Side-chain substitutions in a minibinder for an ABM domain-containing protein

The target is an ABM domain-containing protein from Bacteroidota.

Target sequence: MLRIVKLTFQEDKLEDFLTFFDTINTRVAGFEGCNGMKLLQDIHQPHVVFTYSDWDDEAALNNYRYSELFKGVWSTIKPWFGAKAEAWSVDTYFNGFPQP

Starting binder sequence: SEEKKIKLIKQSKEVLKKVEEVIEKNKGKPPSEYLFAQLIKYEWELIDLFEEYLEPEDGDKWWDIIMAAENLKELREFIKELIEWAKSQ

The predicted pose of the binder on its target:
């Protein structure tokens, strides 16, 4: 199951976010039931970012979202938002990427 | 369960009352670090209720709704929606 989160930061808070993210990125990507995560930036508006993560199922994602790790992450970054956060839990309908 | 539903409604109303009190005490004030801290505090109080009383699918949906609130006035309205939804279950 994939989780896609769109976060729009105030432009002058982007560097604060990126610096913070560097302190927690491997802990999130290595969380139990997480199969990896990417942080993506819009190429024209780099203060618009996306987390793209793979989870075993909704229960695994919920274990993360109810964790002290995530509580700290969200409480830290939410004051830096420049627009409402958006998120989707999705299934893959078609995967056209080459397999490793 | 009916017992979990009743507890969710009761405790969500308690959070709603607290949120409404903070809104009234700060009527007319601009956004501040204090008001954001209150927003985050009450969001997490509600999330604790979802973990305890909601099935995973329902908890996932309401988690996204509650955590998207940008201020206490939005949170107040989302809590009201949560209560009405819970009563209809």
């Amino acid at each position: 199951m994939l989780r896609i989160v769109k976060l729009t930061f105030q432009e002058d808070k982007l560097e604060d976010f990126l610096t913070f993210f560097d302190t927690i990125n491997t802990r999130v990507a290595g969380f139990e039931g997480c199969n990896g995560m990417k942080l993506l930036q819009d190429i024209h508006q780099p203060h618009v970012v996306f987390t793209y993560s793979d989870w075993d199922d909704e229960a695994a994602l919920n274990n993360y979202r109810y964790s002290e790790l995530f509580k700290g992450v969200w409480s830290t970054i939410k004051p830096w938002f420049g627009a409402k956060a958006e998120a989707w839990s999705v299934d893959t309908y078609f995967n056209g990427f080459p397999q490793p | 369960s009916e017992e979990k539903k009743i507890k969710l409604i009761k405790q969500s109303k308690e959070v709603l009352k607290k949120v409404e009190e903070v809104i009234e005490k700060n009527k007319g004030k601009p956004p501040s670090e204090y008001l954001f801290a209150q927003l985050i505090k009450y969001e997490w109080e509600l999330i604790d209720l979802f973990e305890e009383y909601l099935e995973p699918e329902d908890g996932d949906k309401w988690w996204d709704i509650i955590m998207a609130a940008e201020n206490l006035k939005e949170l107040r309205e989302f809590i009201k929606e949560l209560i009405e939804w819970a009563k209809s279950q």

Every structure here, and every gain, loss or tie in binding, is a computational estimate rather than a measurement.

1. Next to the starting design, the mutant with glutamate in place of Asp64 and glutamine in place of Met67 is predicted to bind worse. On binder helix 3, Asp64 forms salt bridges with the target's Arg3 and Arg65, while Met67 rests against its Trp74. The mutant cannot be placed reliably, so the cost could come from the longer acid, the more polar glutamine, or both.

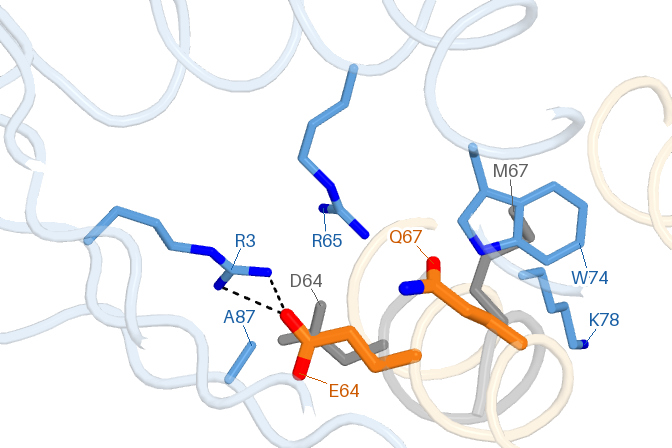
Glutamine in place of Met67 and glutamate in place of Asp64, with old side chains gray, new ones orange, and target residues including Arg3, Arg65 and Trp74 blue. Only one of the repeated predictions is pictured each time, with dashes for its possible hydrogen bonds; only those that persist from model to model count as bonds in the text.

2. With glutamate in place of Asp64 and serine in place of Glu74, predicted recognition of the target is poorer than at the start. Glu74, on binder helix 4, pairs with target Lys84, a salt bridge serine cannot make. Again there is no dependable structure to separate the effects, and the start remains the working design.

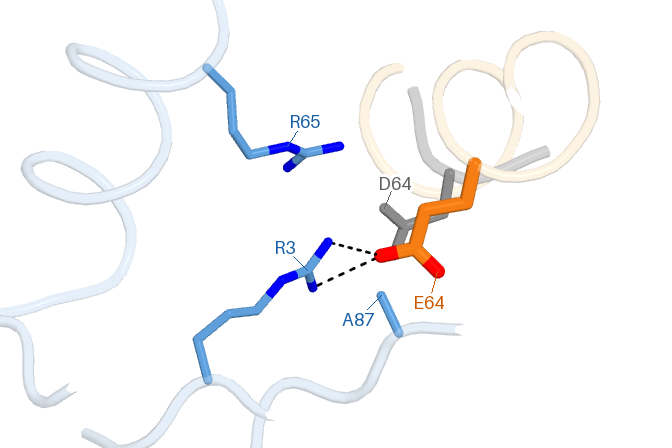
Glutamate in place of Asp64, with target Arg3, Arg65 and Ala87.

3. Leucine in place of Trp44 is strongly favorable for predicted binding. The tryptophan, on binder helix 2, lies against target Phe70 and Lys71 and hydrogen-bonds to Ser75; leucine keeps only the Lys71 contact. However, binder Ile40 now reaches target Lys78 and Pro79, and binder Glu43 hydrogen-bonds to target Trp74. The smaller side chain may let the helix settle more snugly. Leu44 is carried forward.

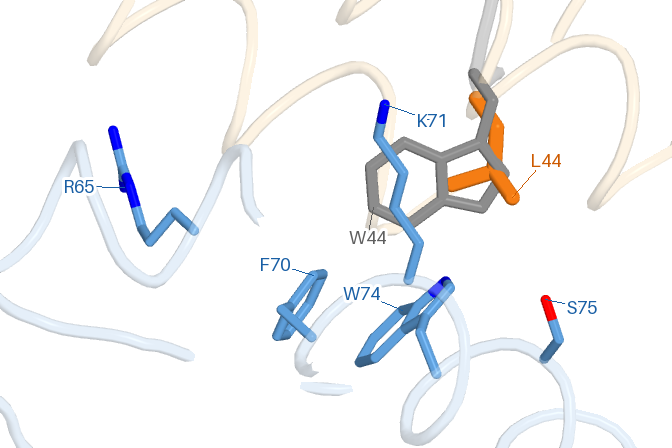
Leucine in place of Trp44, with target Phe70, Lys71 and Ser75.

4. Tryptophan in place of Ile47, with arginine in place of Met67, sharply weakens predicted affinity. In the working design, Ile47 on helix 2 meets target Tyr66, and Met67 meets target Phe70 and Trp74. The mutant's position is uncertain, but this aromatic patch may tolerate extra bulk or a charge poorly.

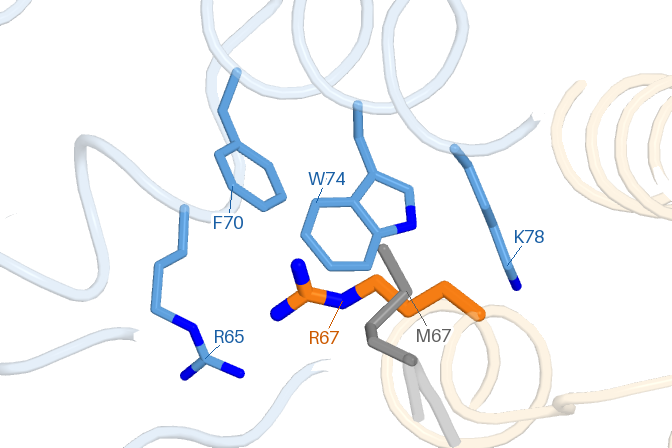
Arginine in place of Met67, with target Phe70, Trp74 and Lys78.

5. With asparagine in place of Asp60 and phenylalanine in place of Met67, the modelled grip is looser than before. On helix 3, Asn60 trades a salt bridge to target Arg65 for hydrogen bonding and escapes the repulsion of target Glu58. Phe67 keeps methionine's partners. Elsewhere some packing is gained and some lost, leaving no clear culprit.

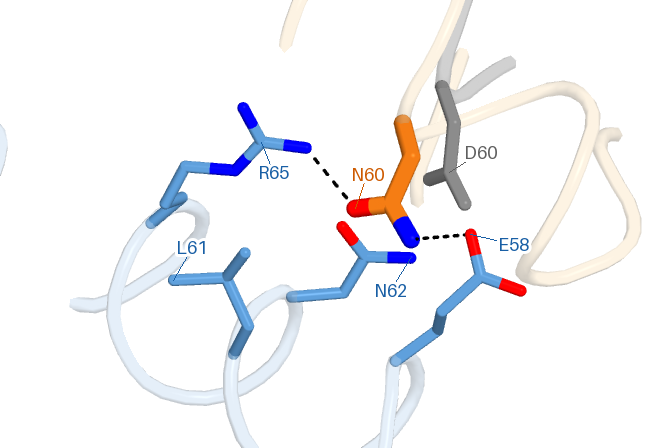
Asparagine in place of Asp60, with target Glu58, Asn62 and Arg65.

6. The change is glutamate in place of Asp60, and the computed hold is about the same. The longer acid loses the salt bridge to target Arg65 but lies along that residue and the target's Glu58 and Asn62, perhaps an even trade. It still sits near Glu58's negative charge. The working design is unchanged.

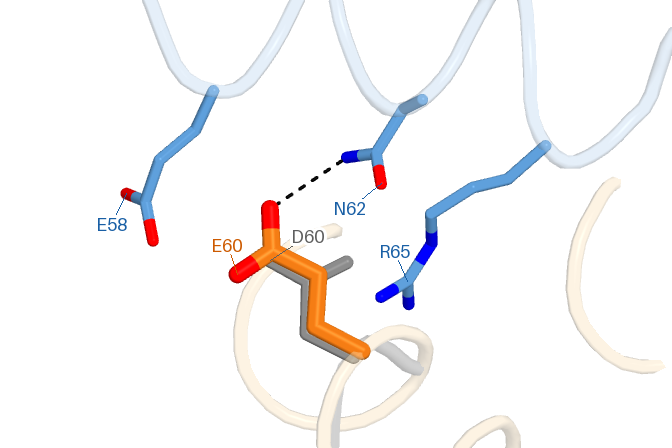
Glutamate in place of Asp60, with target Glu58, Asn62 and Arg65.

7. Next to the working design, the mutant with tryptophan in place of Ile47 and tyrosine in place of Asp60 is predicted to bind far worse. Trp47 keeps target Tyr66 and adds Lys71, but Tyr60 merely leans on target Asn62, giving up aspartate's hydrogen bond and salt bridge. Binder Trp63 also shifts from target Arg65 to Trp74. The large new rings may disturb the fit.

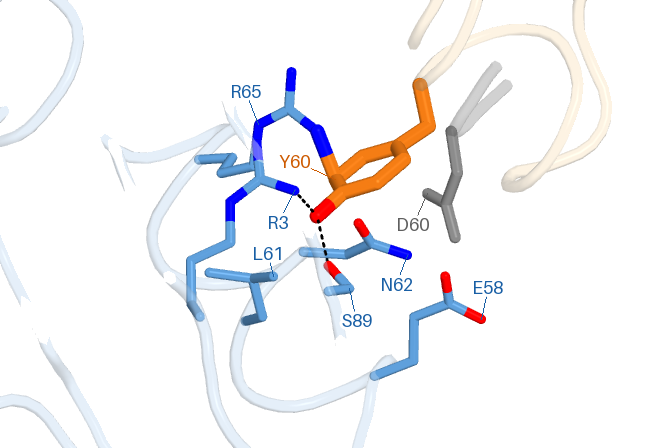
Tyrosine in place of Asp60, with target Glu58, Asn62 and Arg65.

8. With lysine in place of Glu51 and phenylalanine in place of Trp63, predicted recognition is greatly improved. Lys51, on helix 2, touches target Tyr66 as glutamate does. Phe63, on helix 3, keeps target Arg65 and Phe70 but releases Tyr66. Binder Ile47 gains target Phe70, and binder Phe36 gains target Lys78 and Pro79, though some polar contacts disappear. A smaller ring may allow closer seating, but neither substitution is tested alone. Both are kept.

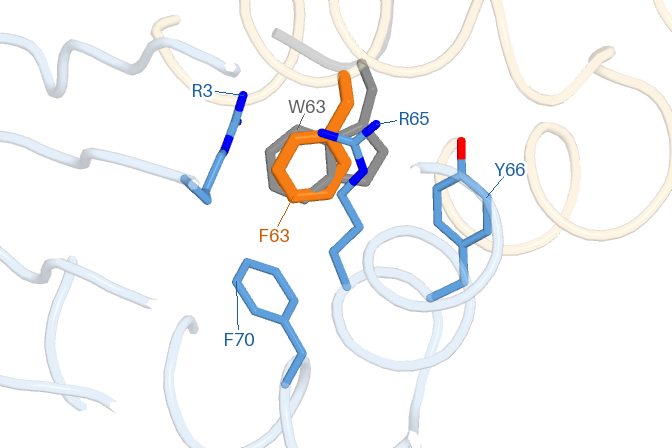
Phenylalanine in place of Trp63, with target Arg65, Tyr66 and Phe70.

9. Aspartate in place of Phe36, with arginine in place of Asp64, is roughly neutral for predicted binding. On helix 2, Asp36 gives up the ring's packing against target Lys78 and Pro79, only grazing the proline. Arg64 turns a salt bridge with target Arg3 into a meeting of like charges. The contacts do not explain why this costs so little, and neither substitution is kept.

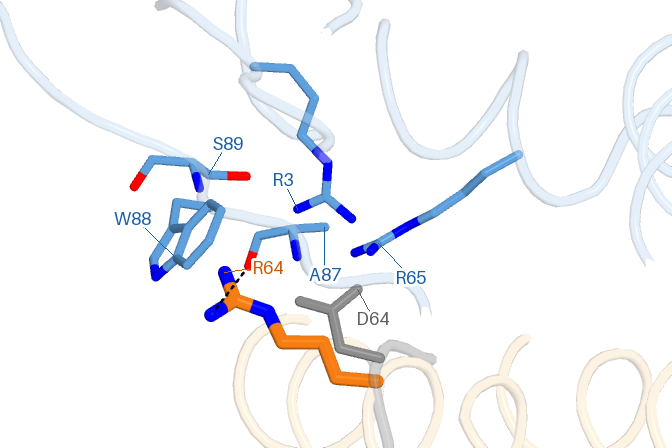
Arginine in place of Asp64, with target Arg3 and Arg65.

10. Methionine in place of Phe36, with glycine in place of Asp60, improves predicted affinity. Met36 still covers target Lys78 and Pro79. Gly60 surrenders salt bridges to target Arg3 and Arg65 but removes an acid from beside target Glu58. The binder's Leu39, Ile47 and Pro56 gain contacts with the target's Lys78, Lys71 and Ala59, respectively, suggesting a closer overall fit. The pair joins the working design, with the credit undivided.

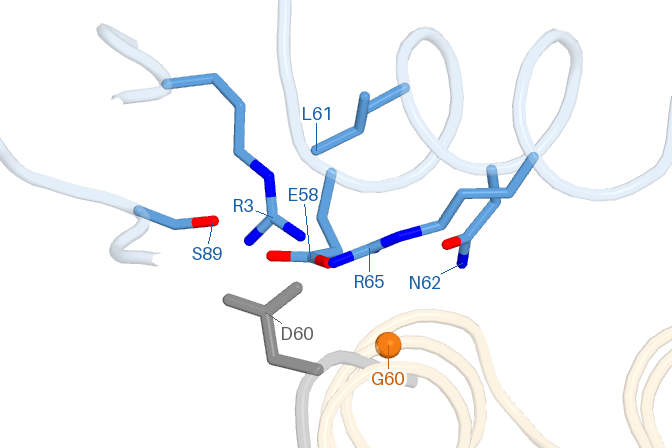
Glycine in place of Asp60, with target Arg3, Glu58, Asn62 and Arg65.

11. With leucine in place of Phe50, the predicted grip is not appreciably tighter or looser. Either side chain reaches from helix 2 to target Tyr66, so an aromatic ring seems unnecessary here. Binder Ile47 loses touch with target Phe70, and the working design retains Phe50.

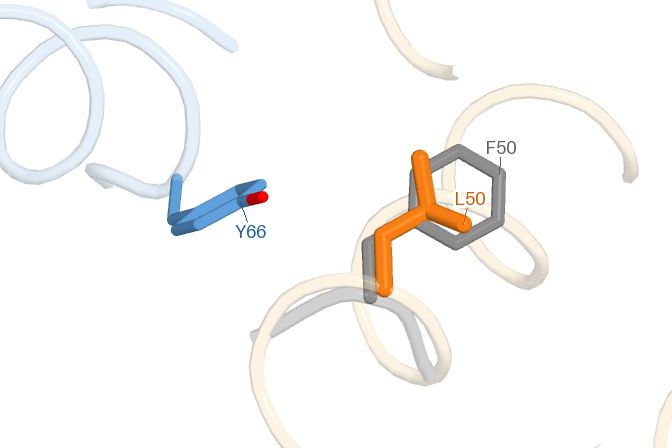
Leucine in place of Phe50, with target Tyr66.

12. The changes are tryptophan in place of Met36 and valine in place of Pro56, and the computed hold is much looser. Trp36 keeps methionine's partners. Pro56, on helix 3, sits against target Ala59 and makes a backbone hydrogen bond with target Asn62, whereas valine finds no lasting contact. Losing that foothold is a plausible cause, though tryptophan's bulk may contribute.

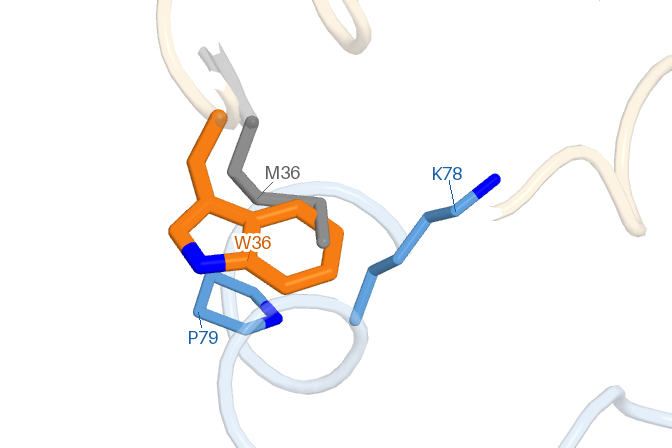
Tryptophan in place of Met36, with target Lys78 and Pro79.

13. Next to the working design, the mutant with methionine in place of Lys51 and tryptophan in place of Glu74 is predicted to bind far worse. Methionine could in principle keep lysine's contact with target Tyr66, but tryptophan cannot keep the salt bridge to target Lys84. No trustworthy complex emerges to show what happens.

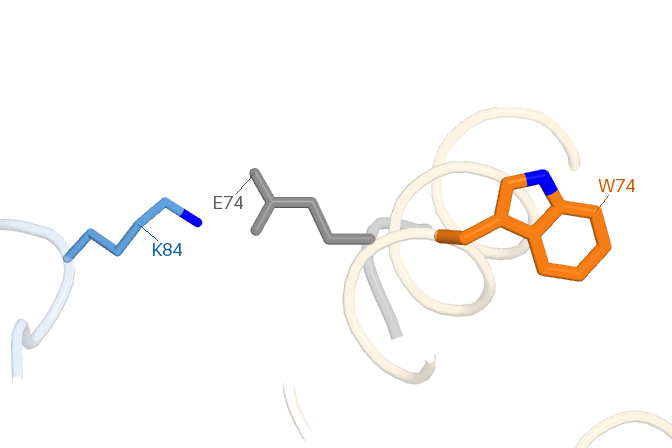
Tryptophan in place of Glu74, with target Lys84 and the mutant laid onto the earlier design's pose.

14. With only tryptophan in place of Glu74, predicted recognition is far poorer than in the working design. The binder again lacks a reliable placement, so this substitution is damaging by itself. The likely reasons are the lost charge pairing with target Lys84, the added bulk, or both.

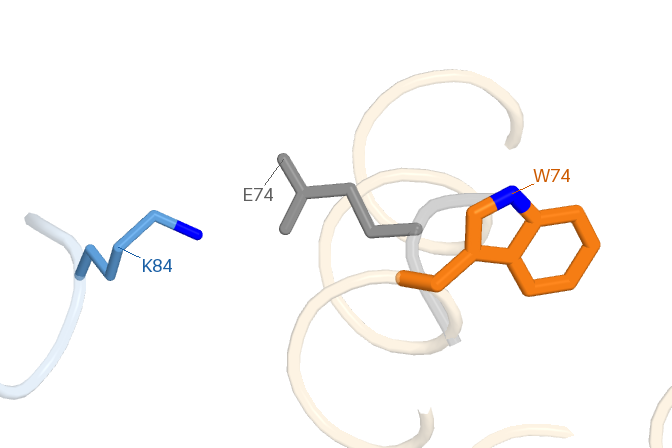
Tryptophan in place of Glu74 in the single mutant, overlaid on the earlier design's pose, with target Lys84.

15. Methionine in place of Phe50, with tyrosine in place of Phe63, is strongly unfavorable for predicted binding. Position 50 nearly lets go of target Tyr66, while Tyr63 picks it up alongside target Arg65 and Phe70. Binder Ile47 and Pro56 both lose packing. The added hydroxyl may fit poorly, but its effect cannot be separated from methionine's.

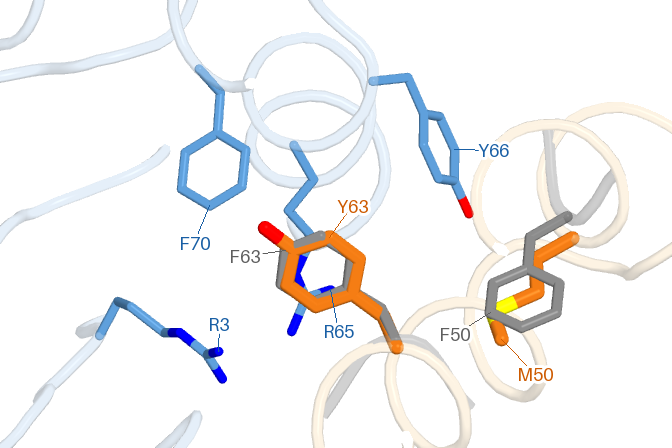
Tyrosine in place of Phe63 and methionine in place of Phe50, with target Arg65, Tyr66 and Phe70.

16. Tryptophan in place of both Glu43 and Gly60 greatly weakens predicted affinity. Glu43, on helix 2, hydrogen-bonds to target Trp74 and pairs with target Lys78; Trp43 offers only packing against the target's Phe70 and Trp74. Trp60 just brushes the target despite its size. Added nonpolar surface seems a poor exchange for well-placed polar contacts, although either substitution could be responsible.

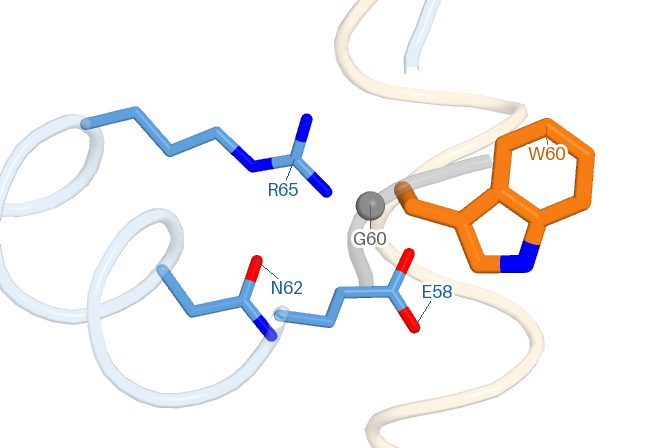
Tryptophan in place of Gly60, with target Glu58, Asn62 and Arg65.

17. With alanine in place of Gly59 and arginine in place of Gly60, the modelled grip is much looser than before. Both helix 3 glycines only skim the target, as does Ala59. Arg60 gains a salt bridge to target Glu58, yet binder Ile47 loses target Phe70 and Lys71, and binder Phe50 loses target Tyr66. The added side chains may prop the binder away from the aromatic patch.

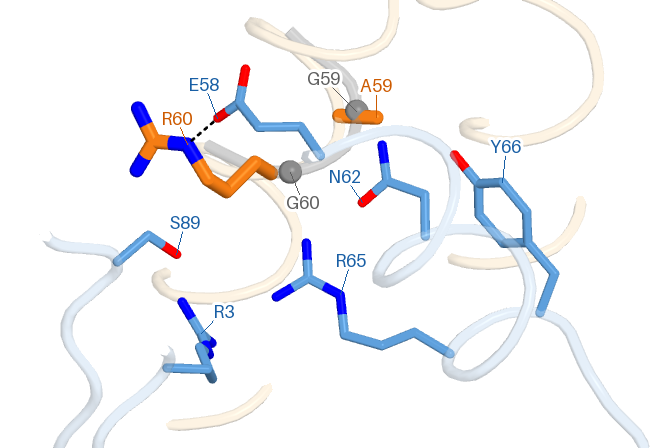
Arginine in place of Gly60 and alanine in place of Gly59, with target Glu58, Asn62, Arg65 and Tyr66.

The best design overall is mutant 10, which carries Met36, Leu44, Lys51, Gly60 and Phe63. It is predicted to bind far better than the start, and its interface is modelled with confidence.

Final binder sequence: SEEKKIKLIKQSKEVLKKVEEVIEKNKGKPPSEYLMAQLIKYELELIDLFKEYLEPEDGGKWFDIIMAAENLKELREFIKELIEWAKSQ

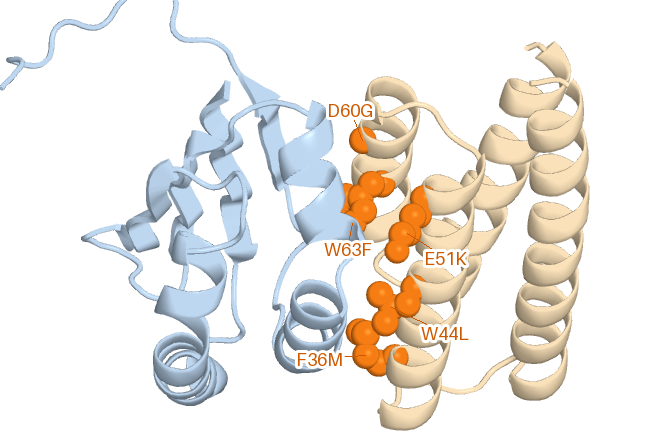
The whole final complex, with the target pale blue, the binder pale orange, and side chains that differ from the start as orange spheres.

The predictions favor moderately sized hydrophobic side chains over the target's Tyr66, Phe70, Lys71 and Trp74, supplied by the binder's Leu44, Ile47, Phe50, Phe63 and Met67. Leucine in place of Trp44 is the one gain traced to a single substitution, and leucine also serves at 50. Phe63 is favored together with Lys51, and Gly60 together with Met36, which joins binder Ile40 against target Lys78 and Pro79.

Around that core, the predictions favor keeping Pro56 and the acids Glu43 and Glu74, which pair with target Lys78 and Lys84. The binder's Asp48 and Glu70 add salt bridges to target Lys71 and Lys84, though neither is varied. Binder Asp64 pairs with target Arg3 and Arg65, but its charge appears less essential. The main thing to avoid is added bulk: tryptophan at 74 is harmful alone, and every mutant introducing it at 36, 43, 47 or 60 fares far worse, although always alongside another substitution.